# Side-chain substitutions in a minibinder against the ribonuclease P protein component

The target is the ribonuclease P protein component from a Chloroflexota bacterium.

Target sequence: MERRFRLTSSIEIQRVRRSGKSFAHPLLVLILQAGNDPISRFAVTAGTSIGNAVQRNRAKRLLRAALREVIADFPPGYNGILIARKPLVDANFSQTSAALKSLLNQAGIASSNNNG

Starting binder sequence: GDEEKARRRALVRRLAARFRAVYDGAEDPEAYDEDEEEFEDFVRDAESAIRRGDDKDYRQSLALVEGKLARFVARVARAAQ

All structures and outcomes here are computed predictions, and none has been tested by experiment.

## Trial 1: E30→K

E30, on the binder's second helix, makes no lasting contact with the target. Were the binder to take on E30→K, the predicted result would be an improvement in binding, and this variant becomes the current lead. K30 has no steady partner on the target either, so direct contacts do not explain the gain.

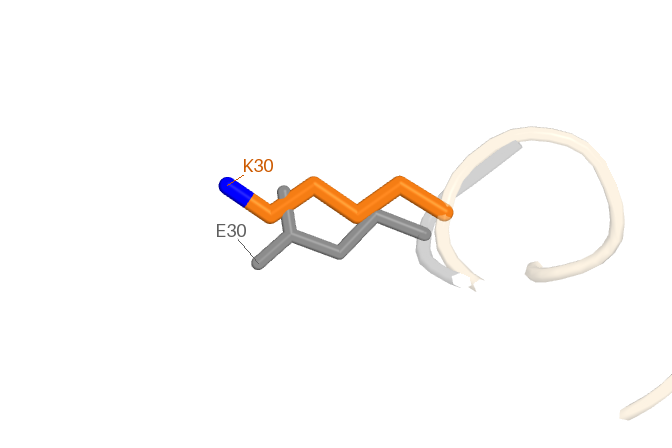
E30→K, with the old side chain in gray and the new in orange; target residues, blue in the close-ups, are too distant to appear here. Throughout, dashed lines are the polar contacts of just the one model drawn; the text counts only contacts that most of the models share.

## Trial 2: E36→Y

On helix 2, the binder's E36 forms salt bridges with target R3 and R6. Once E36→Y is introduced, the design is predicted to bind more weakly, so E36 stays. The tyrosine finds no stable partner, although binder E34 gains a hydrogen bond to the backbone of target M1. The likely cost is the loss of negative charge, since a neutral ring cannot form ion pairs with the arginines.

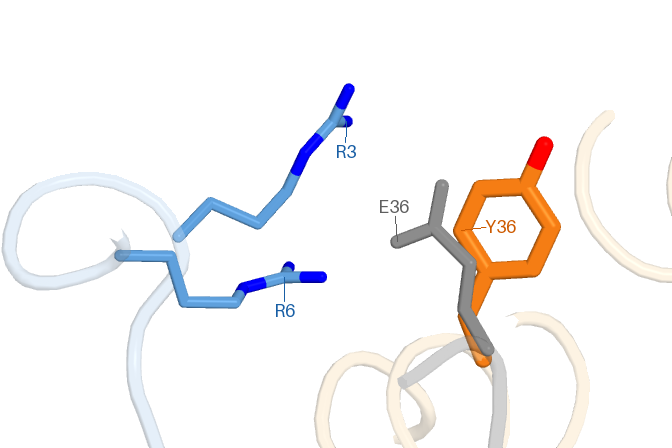
E36→Y beside target R3 and R6.

## Trial 3: E38→D

Binder E38, also on helix 2, pairs with target R61. Evaluated for its effect on predicted binding, E38→D is unfavorable and is set aside. The aspartate still bridges to R61 and adds a salt bridge with target R64, so the pairings alone do not account for the decline. Glutamate's extra methylene may let the carboxylate sit in a better position.

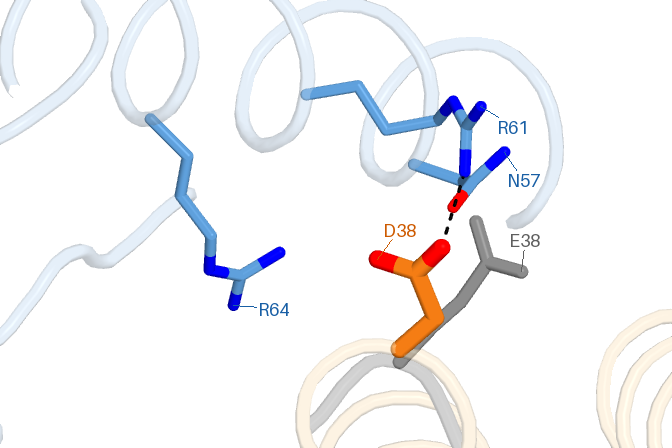
E38→D with target N57, R61 and R64.

## Trial 4: E38→R

This substitution reverses the charge of the same binder glutamate, the partner of target R61. With E38→R, the expected result would be a loss of binding, and the current lead keeps E38. The new arginine lies against R61, bringing positive charges together. Repulsion in place of a salt bridge probably outweighs whatever the packing offers.

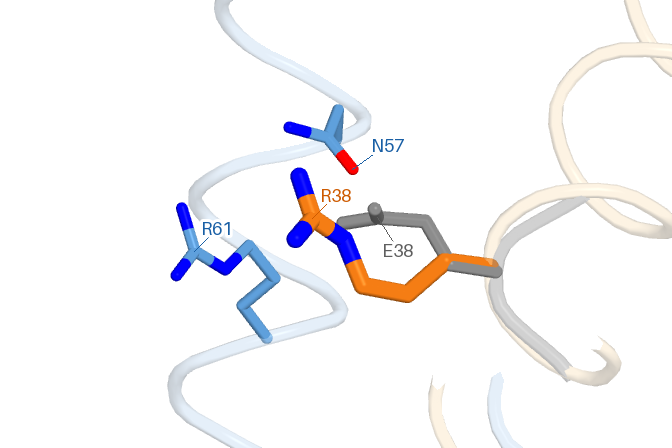
E38→R with target N57 and R61.

## Trial 5: E37→D

E37 in binder helix 2 hydrogen-bonds to the backbone of target M1, and it rests against target R6 and R64 while pairing with their charges. Once E37→D is introduced, modelled binding is neither appreciably tighter nor weaker, and E37 is retained.

D37 preserves the hydrogen bond and salt bridges but gives up the packing against R64, while binder E40 picks up a salt bridge with R6. Shortening the acid seems easier to accommodate here than at position 38.

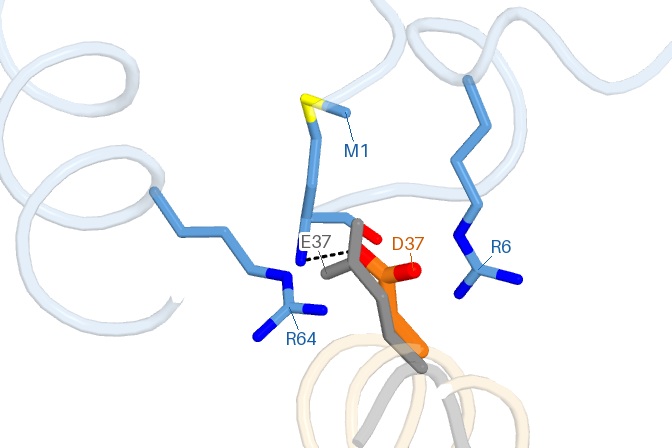
E37→D among target M1, R6 and R64.

## Trial 6: A6→R/E34→D/K56→E/E66→R

Of these binder residues, only E34 on helix 2 engages the target, through a salt bridge with R68. A6 on helix 1 and K56 and E66 on helix 3 have no steady partners there. The predicted effect of A6→R/E34→D/K56→E/E66→R on binding is favorable, and all four substitutions pass into the current lead.

D34 keeps the bridge to R68 and adds a hydrogen bond to the backbone of target M1. The other three stay out of regular contact, and binder R71 comes near the like charge of target R61. The new hydrogen bond may help, but the gain cannot be assigned to any one substitution.

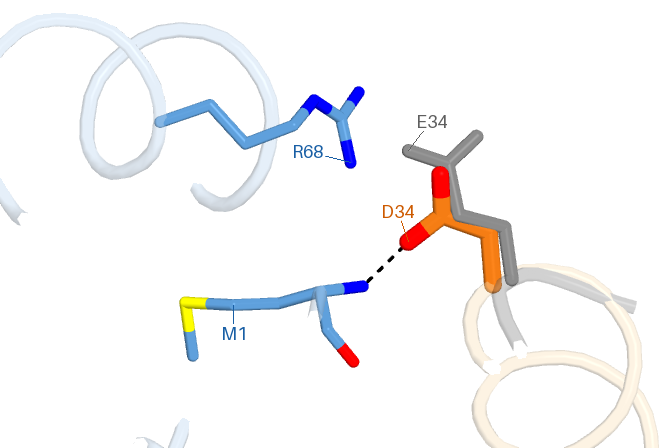
E34→D with target M1 and R68.

## Trial 7: Q60→D

From helix 3, binder Q60 leans on target N52 and hydrogen-bonds to the backbone of target A53. Were the binder to adopt Q60→D, predicted binding would fall, so Q60 remains. The aspartate only grazes those residues. It is probably too short to reproduce glutamine's contacts, which suggests that added negative charge needs a suitable partner even on an arginine-rich target.

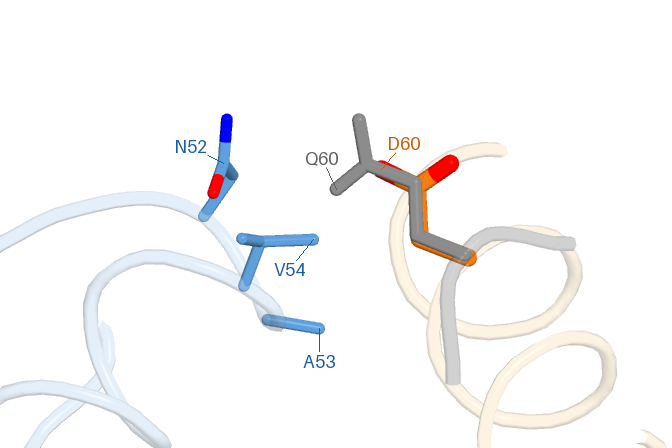
Q60→D near target N52, A53 and V54.

## Trial 8: Y23→D

Y23 on binder helix 1 makes only glancing contact with target R3. With Y23→D in place, the design is expected to bind about as well as before, and the current lead is unchanged. D23 holds no contact with the target, while binder E40 gains a salt bridge with target R6. Position 23 appears too peripheral for this exchange to matter much.

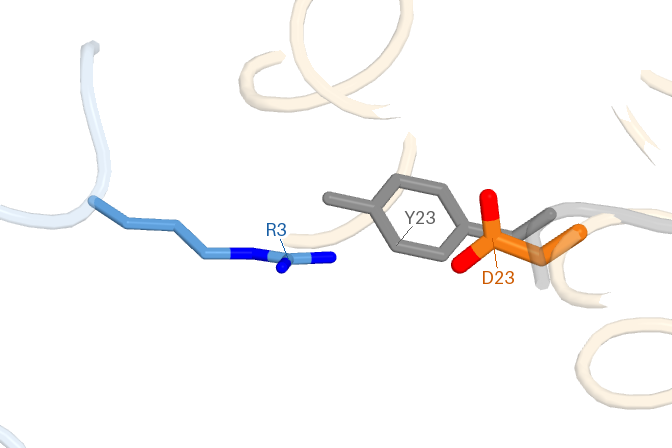
Y23→D with target R3.

## Trial 9: E36→V

This trial returns to binder E36 on helix 2 and its salt bridges with target R3 and R6. The computed effect of E36→V on binding is strongly unfavorable, and it is not kept. The variant cannot be placed reliably on the target, so its contacts are unknown. Valine and tyrosine differ greatly in shape yet both fare worse, pointing to the missing carboxylate as a shared cause.

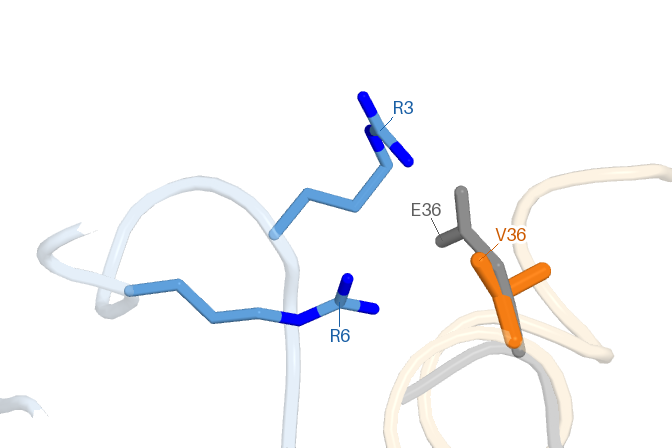
E36→V overlaid on the current lead's pose, with target R3 and R6.

## Trial 10: D34→P/D41→H/F42→Y/Q60→F

On binder helix 2, D34 engages target M1 and R68, D41 lies against target K60 and pairs with R64, and F42 rests on target N57. Binder Q60 meets target N52 and A53 from helix 3. Were the binder to take on D34→P/D41→H/F42→Y/Q60→F, a large loss of binding would be expected, and the set is dropped.

No dependable model of the complex emerges. Lost acidic groups, a proline within a helix and a ring unable to make glutamine's hydrogen bond are all plausible causes that this trial cannot separate.

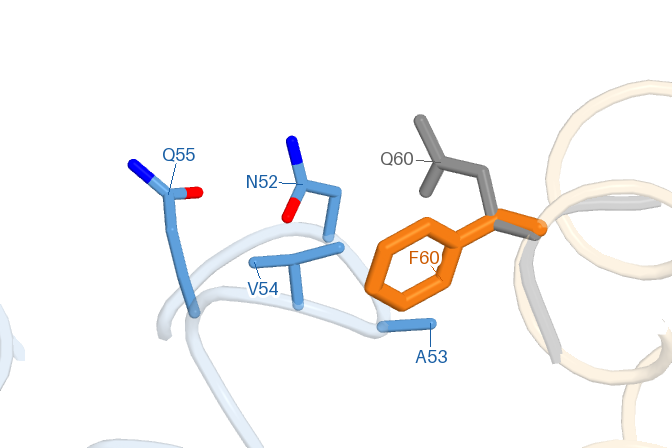
Q60→F overlaid on the current lead's pose, with target N52, A53, V54 and Q55.

## Trial 11: E38→T/D41→S/D57→E/L64→F

Binder E38 and D41 on helix 2 pair with target R61 and R64, respectively. On helix 3, D57 pairs with target R56 and L64 sits against target A53. Once E38→T/D41→S/D57→E/L64→F is introduced, predicted binding becomes far weaker, and the current lead stands.

The binding arrangement is too uncertain to interpret. Threonine and serine cannot replace the charges facing the arginines, which may be costly, though the larger side chains on helix 3 could also contribute.

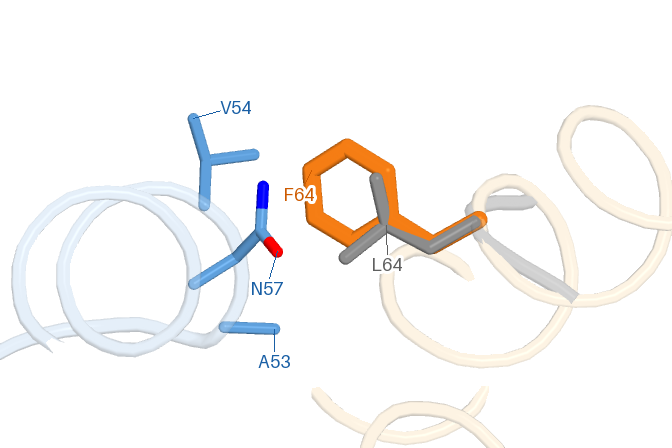
L64→F superimposed on the current lead's pose, with target A53, V54 and N57.

## Trial 12: D33→I/D41→T/Q60→W/S61→A

In binder helix 2, D33 lies against target R3 and shares a backbone hydrogen bond with R6, while D41 engages target K60 and R64. In helix 3, Q60 contacts target N52 and A53, and S61 skims target A53 and R56. Assessed for predicted binding, D33→I/D41→T/Q60→W/S61→A is highly unfavorable and goes no further.

The variant has no trustworthy placement on the target. Trading charged and polar groups for more hydrophobic ones probably suits this surface poorly, but no single substitution can be blamed.

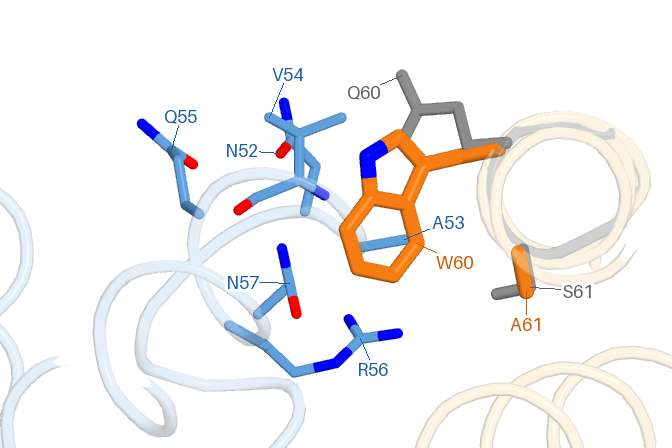
Q60→W/S61→A overlaid on the current lead's pose, with target residues N52 through N57.

## Trial 13: E38→H/D41→L/F42→L/L64→Y

Along binder helix 2, E38 meets target R61, D41 meets target K60 and R64, and F42 meets target N57. L64 on helix 3 touches target A53. With E38→H/D41→L/F42→L/L64→Y, the modelled result would be a steep loss of binding, so none of these is adopted.

The prediction settles on no clear complex. As in trial 11, the acids at 38 and 41 disappear together, a reasonable but unproven explanation given the accompanying changes.

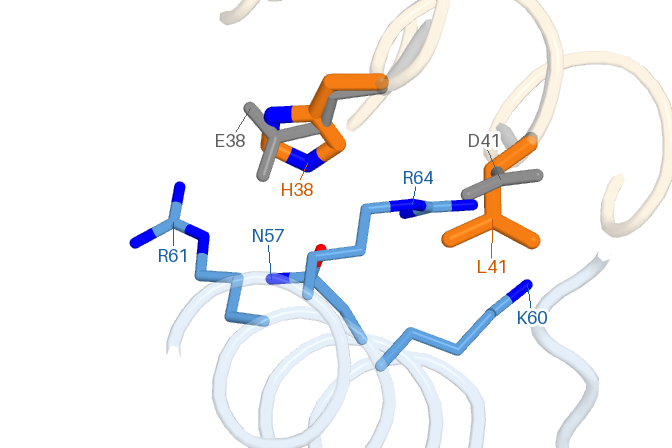
E38→H/D41→L superimposed on the current lead's pose, with target N57, K60, R61 and R64.

## Trial 14: F42→Q

The ring of binder F42, on helix 2, rests against target N57. Once F42→Q is introduced, the design is predicted to bind more tightly, and it becomes the current lead.

Q42 hydrogen-bonds to N57, as binder E38 now does too. E38 also settles against target R61, and binder D34 against target R68. In exchange, binder D33 loses its packing with target R3, and binder E37 its salt bridges with target R6 and R64. An amide probably suits asparagine better than a phenyl ring does, because it can both donate and accept hydrogen bonds.

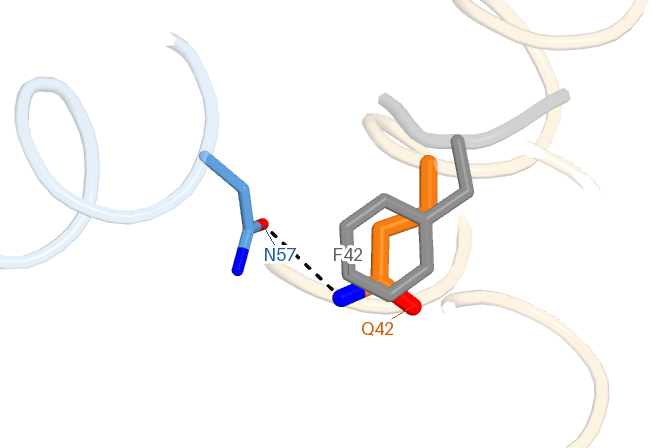
F42→Q beside target N57.

## Trial 15: R20→E/Q42→Y/V43→K/R44→F

Binder R20 on helix 1 sits near the like charge of target R3. On helix 2, Q42 hydrogen-bonds to target N57, while V43 and R44 have no regular target contact. For predicted binding, the call on R20→E/Q42→Y/V43→K/R44→F is strongly unfavorable, and the current lead is kept.

Y42 lies against N57 without the hydrogen bond, and the other new residues find no steady partners. The contacts that binder D34 and E38 gained in trial 14 vanish, although binder E37 recovers its salt bridges and Y23 meets target R3. This partial reversal fits a preference for glutamine at 42, but the other substitutions may also matter, perhaps by disturbing the binder's fold.

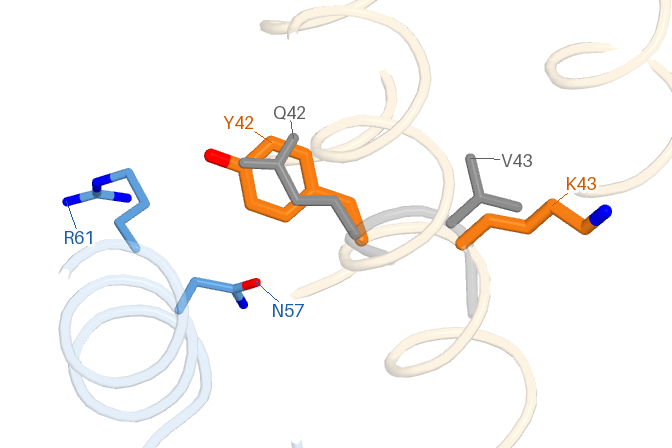
Q42→Y/V43→K with target N57 and R61.

## Trial 16: D33→Q/D34→M/E38→K/D41→E

These acids all belong to binder helix 2. D33 contacts target E2 and R6, D34 target M1 and R68, E38 target N57 and R61, and D41 target K60 and R64. Were the binder to take on D33→Q/D34→M/E38→K/D41→E, predicted binding would drop sharply, so the set is rejected.

No reliable bound structure results. Removing negative charge and pointing a lysine toward R61 probably undermines the electrostatic match, in keeping with trial 4, though the individual effects are unresolved.

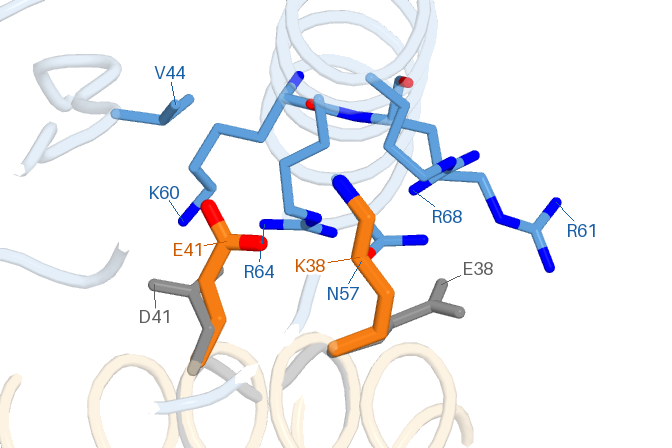
E38→K/D41→E overlaid on the current lead's pose, with target residues including N57, K60, R61, R64 and R68.

## The resulting design and what the target favors

The best design overall comes from trial 14. It carries A6→R/E30→K/E34→D/F42→Q/K56→E/E66→R and is predicted to bind far better than the starting binder, with a confidently modelled interface.

Final binder sequence: GDEEKRRRRALVRRLAARFRAVYDGAEDPKAYDDDEEEFEDQVRDAESAIRRGDDEDYRQSLALVRGKLARFVARVARAAQ

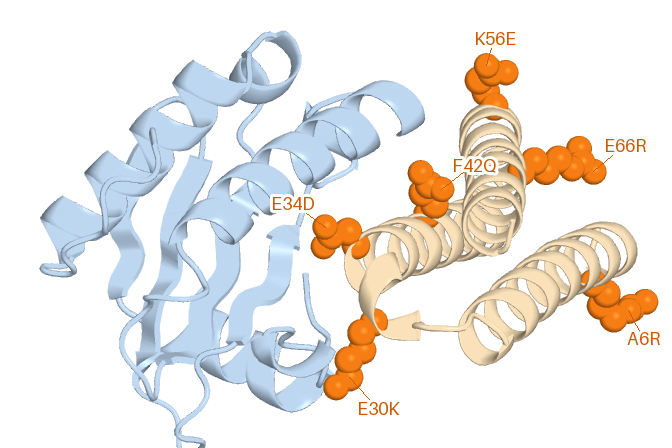
The final complex, with the target in pale blue, the binder in pale orange and side chains that differ from the start as orange spheres.

The predictions favor an acidic face on binder helix 2, matched to the target's basic residues. D34 pairs with target R68, E36 with target R3 and R6, E38 with target R61, D41 with target K60 and R64, and D45 with target R56 and K60. Single substitutions support glutamate at 36 and 38, whereas 37 accepts either acid. The case for D41 rests on its contacts and on combined substitutions, and D45 is untested.

Beside these charges, the predictions favor glutamine at binder positions 42 and 60, for hydrogen bonds to target N57 and the backbone of target A53. Binder D57 and L64 complete the helix 3 contact around target A53, R56 and N57, though neither is varied alone. The changes to avoid, by these predictions, are neutralizing position 36, shortening or reversing the acid at 38, putting an aromatic ring back at 42, replacing Q60 with aspartate, and removing several interface acids at once.